# An antibody Fv against a DUF5961 family protein

The target, a DUF5961 family protein: MSNQEQTYLVRRSGERAGRLVQAQSIEEAAVAWLEVADAEDGELSVIVRPCDGHDEHCLVIDLGTGETRQC

The starting Fv, with its heavy and light chains each numbered sequentially: VH: EVQLEESGGGLVTPGGSLRLSCAASGYTISKSDMSWVRQTPEKRLEWVAFIYWDGSKTSYPDTVKGRFTISRDDAKNTLYLQMSSLQSEDTAMYYCTRGLKITKQYWGRGTTLTVSS VL: QAVVTQESALTTSPGETVTLTCRSSTGAITRLNFANWVQEKPDHLFTGLIGATSKRMAGVPVRFSGSLIGGKAALTITGAQTEDEAIYFCALTYSGIWVFGGGTKLTVL

Here is the predicted structure of the unmutated complex.
Amino acid sequence: MSNQEQTYLVRRSGERAGRLVQAQSIEEAAVAWLEVADAEDGELSVIVRPCDGHDEHCLVIDLGTGETRQC
Amino acid sequence: EVQLEESGGGLVTPGGSLRLSCAASGYTISKSDMSWVRQTPEKRLEWVAFIYWDGSKTSYPDTVKGRFTISRDDAKNTLYLQMSSLQSEDTAMYYCTRGLKITKQYWGRGTTLTVSS
Amino acid sequence: QAVVTQESALTTSPGETVTLTCRSSTGAITRLNFANWVQEKPDHLFTGLIGATSKRMAGVPVRFSGSLIGGKAALTITGAQTEDEAIYFCALTYSGIWVFGGGTKLTVL
């Protein structure tokens, strides 16, 4: 079984600069941001967009449980 | 120095009840999700309870759901696990933890529960 | 419920690179399983090493790294040291339900 990876632009909410991540979904892209982020406890809000599209998705990551939800 | 100190463990007969406590020092738990994790005599780790930082959400695996209740008293900086209908398979060392986290974890040294006839 | 499987034991030598793996009965592990690695040393000393698949926790030596390899979660110790002799557990979440692996006893000889 394989899912096609896609390139997403992920940025912290309120920031213009983001990073490119390879992921199989917007939720996975949001969590992949944590690999490079200097995140603290609590929740982290990120904006995820497919690199070749316009649709931005706002996600909140619970740093305690690993669960994500829409903003 | 952060310390999590569990207490309240002991010997209980099947069907019995017991409340575990976890006192935190050097760390204020009021802004943190907290968990209980147990280690069985076979050395397996099992997550048994989770409570959200504001107490609005709790969760449990099916093996303990309905029998165990996690709670917090942030004014006392203390986490609790109320256990009822105890079974022999609940015998374990119980650890209070600051959740499974991506930044930093704190673990207590554990308190032992033995459920035996 | 998912079963999480790890090697029961591995042996390495000081200076060697060793990789511990963690497999899920439900299929390939993804970042959404939020793989965690926890070290247990005597007597009941638990230390979190890795969260969110690859994020090293504060104070953890750089020789520890986490990754996904071939649908498994992996903990790699690059340049193992004698003090790394310990039991290593992985934990995965499935919609907020955490499941631990059985643990790998690492011997460093």

All structures and effects described here were predicted, not measured, and real binding may differ.

## Trial 1

Heavy Phe50→Trp + light Leu32→Pro replaced a ring lying against target Thr65 and a leucine resting on target Glu27, Glu28 and Val31. Predicted affinity fell sharply. No reliable binding mode emerged, possibly because proline distorted CDR-L1.

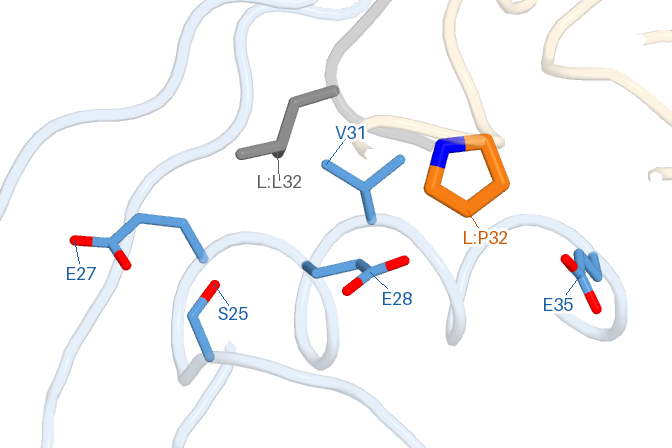
Light Leu32→Pro, overlaid on the earlier pose, with the old side chain gray, the new orange, and target residues including Glu27, Glu28 and Val31 blue. Here and below, any dashes link polar atoms that lie close in one sampled model; the text follows the consensus of the predictions, so the two can differ.

## Trial 2

Heavy Asp33→Gly + light Leu32→Arg removed a negative charge near target Asp62 and replaced the same leucine. The pair was expected to reduce affinity greatly. The Fv could not be placed confidently, although both charge changes seemed suited to an acidic surface.

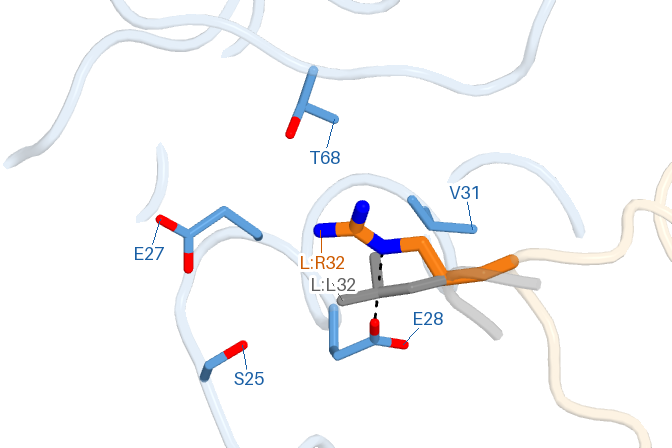
Light Leu32→Arg beside target Glu27, Glu28 and Val31.

## Trial 3

Light Leu32→His changed only the contact with target Glu27, Glu28 and Val31. This sufficed to reduce predicted affinity. The pose was again uncertain, suggesting that the helix preferred an aliphatic side chain to a polar ring.

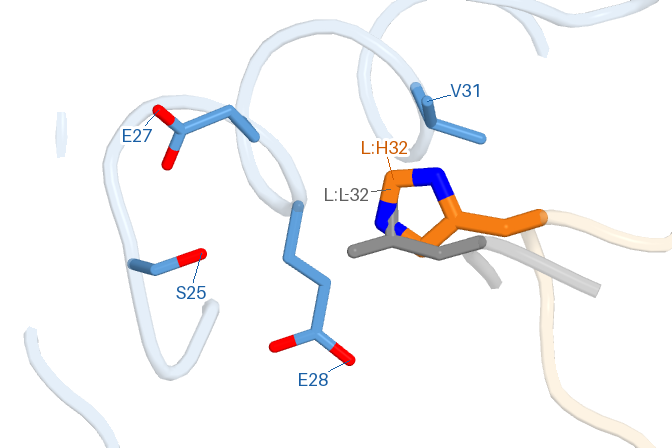
Light Leu32→His with target Glu27, Glu28 and Val31.

## Trial 4

Light Arg31→Tyr + light Trp98→Gln replaced an arginine bound to target Glu28, Glu35 and the Gln22 backbone, and a tryptophan grazing target Thr65. A reduction in affinity was expected. Tyrosine lay against the helix without the salt bridges or hydrogen bond, a plausible cost, while glutamine made no lasting contact.

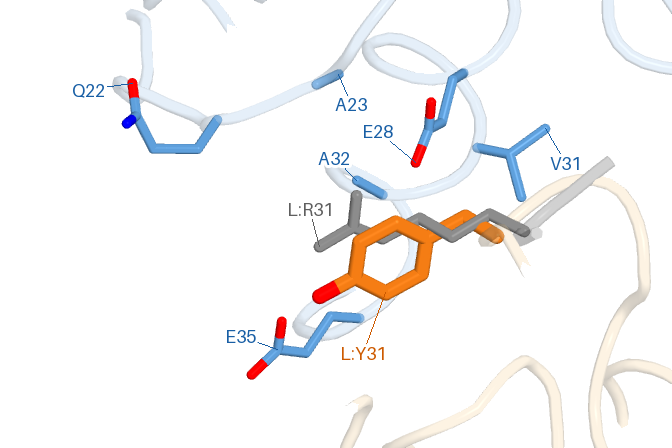
Light Arg31→Tyr among target Gln22, Glu28, Val31, Ala32 and Glu35.

## Trial 5

Heavy Tyr52→Leu removed hydrogen bonds to target Glu43 and Asp62. Predicted affinity hardly moved, and the mutation was not kept. Leucine found no steady partner, so those bonds may have offered little advantage over bonds to water.

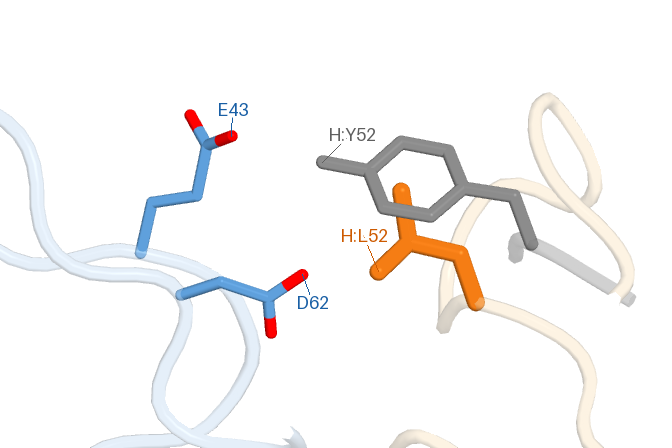
Heavy Tyr52→Leu near target Glu43 and Asp62.

## Trial 6

Heavy Phe50→Trp alone enlarged the ring on target Thr65. Affinity was expected to stay similar, leaving the starting design in place. Tryptophan kept the contact and heavy Lys101 bonded to the Thr65 backbone, but heavy Lys57 lost its salt bridge to target Glu67. This tolerance implicated the proline in trial 1.

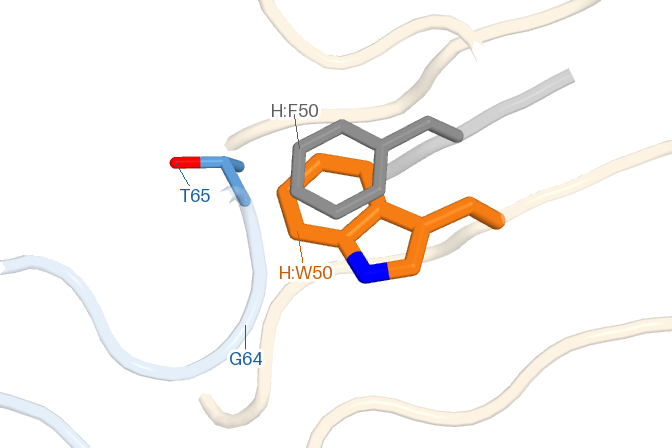
Heavy Phe50→Trp beside target Gly64 and Thr65.

## Trial 7

Heavy Phe50→Gln + heavy Tyr52→Arg altered the ring on target Thr65 and the partner of target Glu43 and Asp62. With predicted affinity essentially unchanged, neither was retained. Arginine formed salt bridges to both acids, perhaps offset by its nearness to target Arg69 and by glutamine's scant packing.

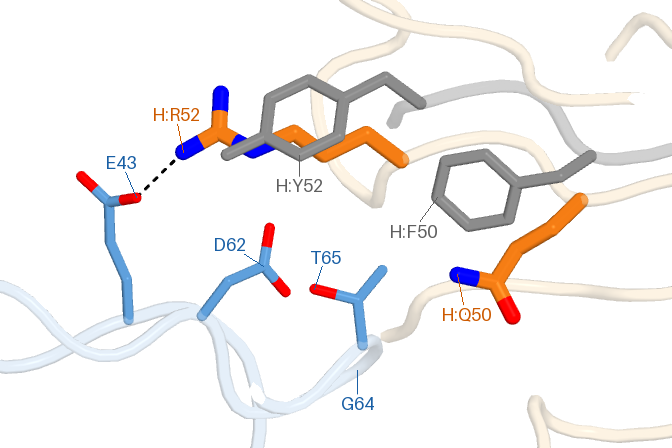
Heavy Phe50→Gln + heavy Tyr52→Arg with target Glu43, Asp62, Gly64 and Thr65.

## Trial 8

Light Phe34→Tyr added a hydroxyl to a ring nestled against target Val31, Leu34 and Gly66. It was expected to enhance affinity, and this became the best design so far. The ring kept its packing and gained a hydrogen bond to the Gly66 backbone, the likely benefit. Heavy Arg98 also paired with target Glu40, although heavy-chain packing on target Leu63 and Thr65 receded.

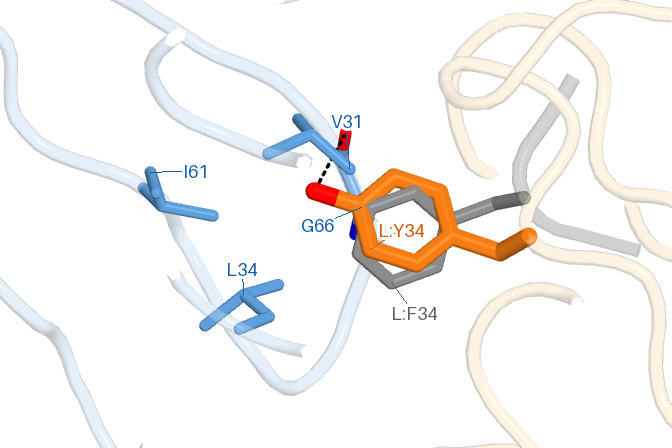
Light Phe34→Tyr among target Val31, Leu34, Ile61 and Gly66.

## Trial 9

Heavy Thr103→Arg + light Arg31→Ser replaced a threonine touching target Glu40 and the arginine holding target Gln22 and Glu28. Modelled affinity dropped steeply. Serine hydrogen-bonded to Glu28, and the new arginine to the target Leu63 backbone. These bonds probably could not replace the salt bridges lost at Glu28 and, through heavy Arg98, at Glu40.

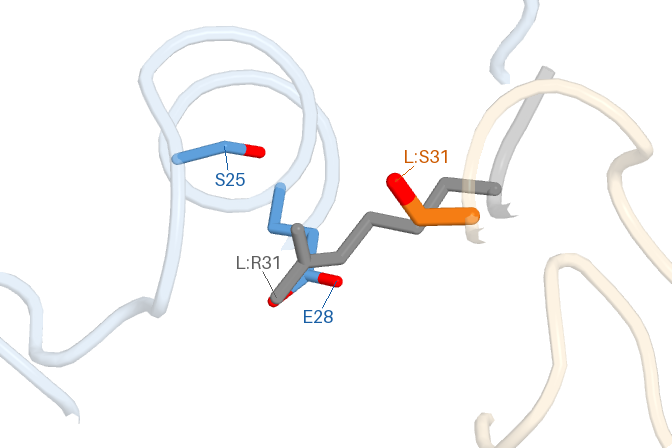
Light Arg31→Ser near target Ser25 and Glu28, with the old binder overlaid on the new pose.

## Trial 10

Heavy Ile102→Val + light Thr93→Val shortened a side chain on target Leu34 and removed a hydroxyl bonded to the target Thr65 backbone. Together they were expected to reduce affinity. The valines only brushed target Leu63 and Thr65, respectively, and gains elsewhere, including a salt bridge from light Lys55 to target Asp38, apparently did not compensate.

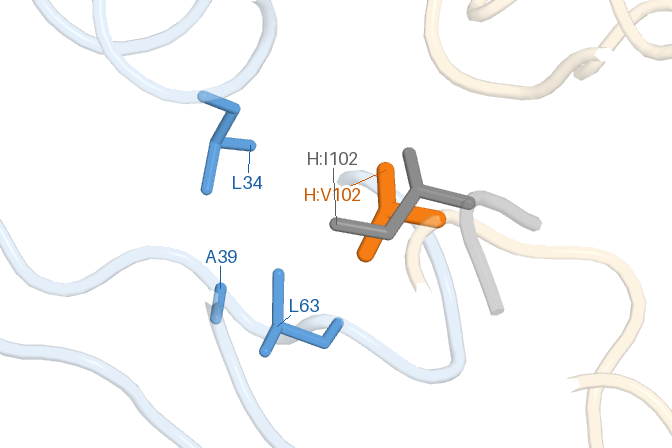
Heavy Ile102→Val with target Leu34, Ala39 and Leu63.

## Trial 11

Heavy Trp53→Ser + light Leu32→Phe changed a tryptophan skimming target Gly42 and the leucine on target Glu27, Glu28 and Val31. A large loss of affinity was predicted. No dependable pose remained; phenylalanine may have been too bulky, though its effect was not isolated.

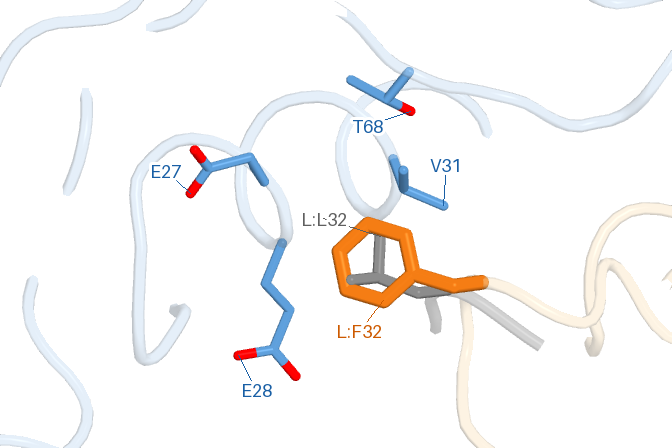
Light Leu32→Phe beside target Glu27, Glu28, Val31 and Thr68.

## Trial 12

Light Arg31→Asp reversed the charge paired with target Glu28. This single mutation was expected to reduce affinity severely. The complex could not be modelled confidently, but repulsion from target Glu28 and Glu35 was a likely cause.

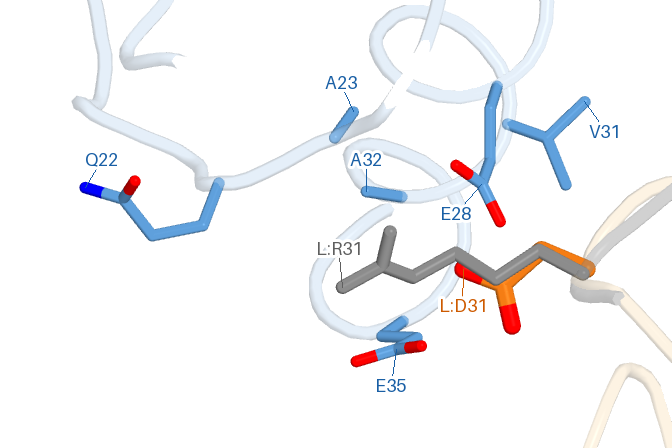
Light Arg31→Asp, overlaid on the earlier pose, near target Gln22, Glu28 and Glu35.

## Trial 13

Light Ser95→Tyr enlarged a CDR-L3 residue that just reached target Glu67. Predicted affinity declined. Tyrosine lay against Glu67, while heavy Arg98 lost its salt bridge to target Glu40, so the ring may have shifted the wider fit.

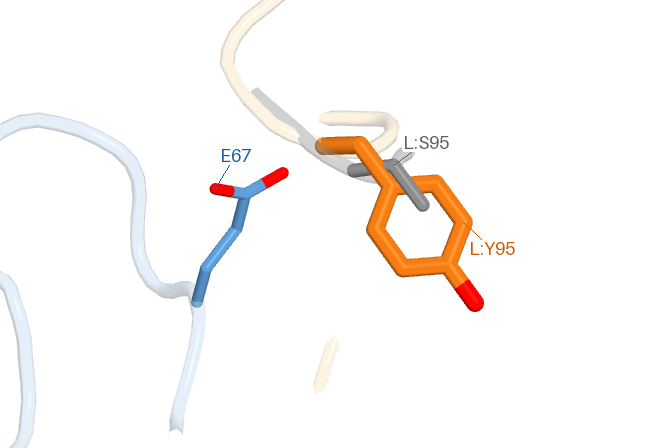
Light Ser95→Tyr beside target Glu67.

## Trial 14

Heavy Asp33→Arg reversed a charge next to target Asp41, with which the residue shared a backbone hydrogen bond. No appreciable change in affinity was expected, and aspartate stayed. Arginine paired with target Asp62, but this was perhaps cancelled as heavy Arg98 released target Glu40 and light Tyr34 moved its hydrogen bond from target Gly66 to Leu63.

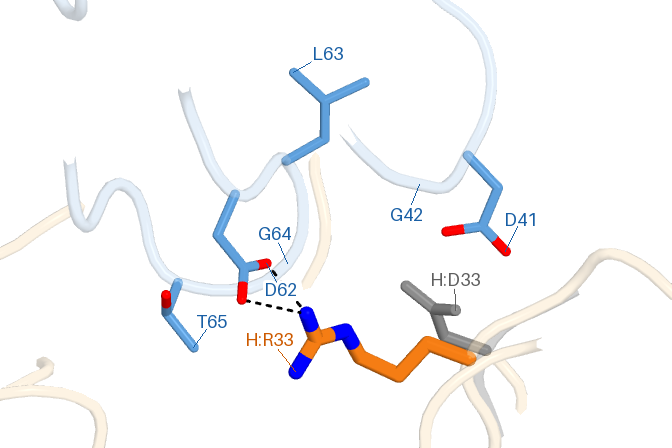
Heavy Asp33→Arg among target Asp41, Asp62 and Gly64.

## Trial 15

Heavy Thr103→Ser + light Ser54→Tyr trimmed a residue against target Glu40 and enlarged one hydrogen-bonded to target Glu35. The pair enhanced predicted affinity and was carried forward. Serine only grazed target Ala39 and Asp41, whereas tyrosine rested on Glu35. The ring's broader surface may have helped, but neither mutation was tested alone.

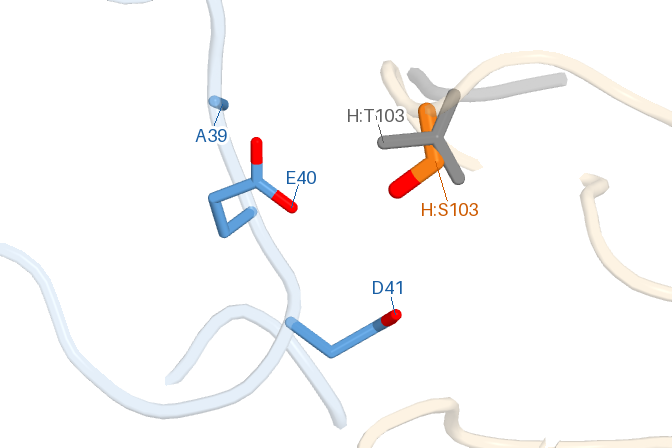
Heavy Thr103→Ser near target Ala39, Glu40 and Asp41.

## Trial 16

Heavy Ile102→Asp + light Tyr54→Val replaced the side chains covering target Leu34 and Glu35, respectively. Expected affinity fell far below that of the best design so far. No pose was trustworthy. Burying a carboxylate against leucine would probably be costly, and losing the ring may have added to the penalty.

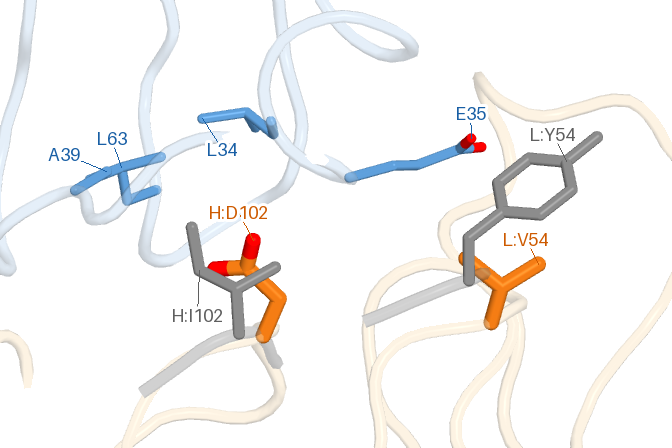
Heavy Ile102→Asp + light Tyr54→Val with target Leu34, Glu35, Ala39 and Leu63.

## Trial 17

Heavy Tyr52→Arg + heavy Lys101→Leu changed a hydrogen-bond partner of target Asp62 and a lysine lying on target Leu63 and Gly64. They were expected to enhance affinity, and both were kept. Arginine formed a salt bridge with Asp62, leucine met Leu63, and heavy Lys57 and Ser103 bonded to target Glu67 and Asp41, respectively. Matching charge to an acid and hydrocarbon to a leucine plausibly helped, although the same arginine had brought no gain alongside glutamine in trial 7.

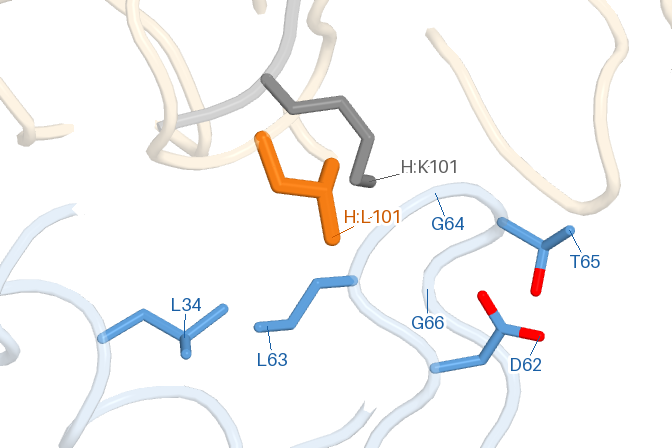
Heavy Lys101→Leu among target Leu34, Asp62, Leu63 and Gly64.

## Trial 18

Light Tyr94→Arg + light Gly96→Tyr replaced a ring against target Gly66 and Glu67 and a glycine in faint contact with target Thr65. The prediction was reduced affinity. The new tyrosine covered Thr65 and Glu67, but arginine scarcely reached the target. Light Ser95 traded its backbone bond to Thr65 for one to Glu67, and heavy Lys57 and Ser103 lost their bonds, suggesting a disturbed fit.

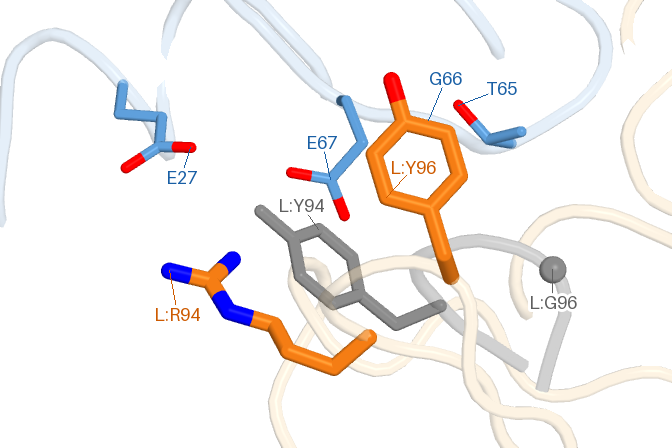
Light Tyr94→Arg + light Gly96→Tyr with target Glu27, Thr65, Gly66 and Glu67.

## The final design and the target's preferences

The best design overall came from trial 17: VH: EVQLEESGGGLVTPGGSLRLSCAASGYTISKSDMSWVRQTPEKRLEWVAFIRWDGSKTSYPDTVKGRFTISRDDAKNTLYLQMSSLQSEDTAMYYCTRGLLISKQYWGRGTTLTVSS VL: QAVVTQESALTTSPGETVTLTCRSSTGAITRLNYANWVQEKPDHLFTGLIGATYKRMAGVPVRFSGSLIGGKAALTITGAQTEDEAIYFCALTYSGIWVFGGGTKLTVL

It carried heavy Tyr52→Arg + heavy Lys101→Leu + heavy Thr103→Ser + light Phe34→Tyr + light Ser54→Tyr. Its interface was modelled confidently, and its predicted affinity far exceeded that of the starting Fv.

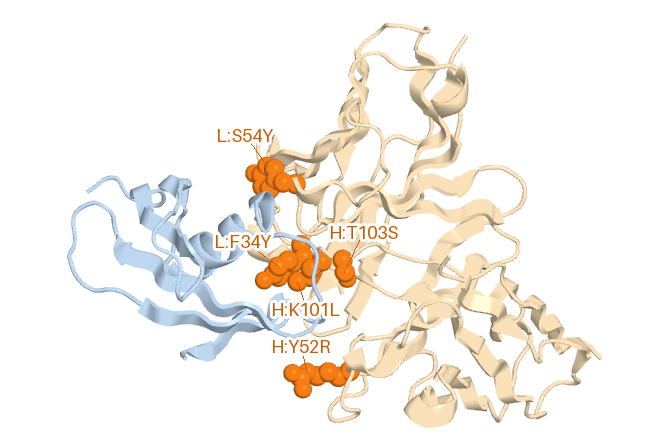
The final complex, with the target pale blue, the binder pale orange and the mutated side chains as orange spheres.

The predictions favored a nonpolar center surrounded by partners for the target's acids. Aliphatic light Leu32 and heavy Leu101 and Ile102 covered target Val31, Leu34 and Leu63, while light Tyr34 combined packing with a backbone hydrogen bond. Around them, positive light Arg31 met target Glu28 and Glu35, and heavy Arg52, Lys57 and Arg98 met target Asp62, Glu67 and Asp41, respectively. Aromatic light Tyr54 and small heavy Ser103 were favored as a pair.

The predictions argued against replacing light Arg31, particularly with an acid, replacing light Leu32, or putting a large ring at light position 95. Paired mutations also cautioned against a shorter or acidic residue at heavy position 102 and against reshaping CDR-L3. Extra positive charge did not by itself ensure higher predicted affinity, even on this acidic surface.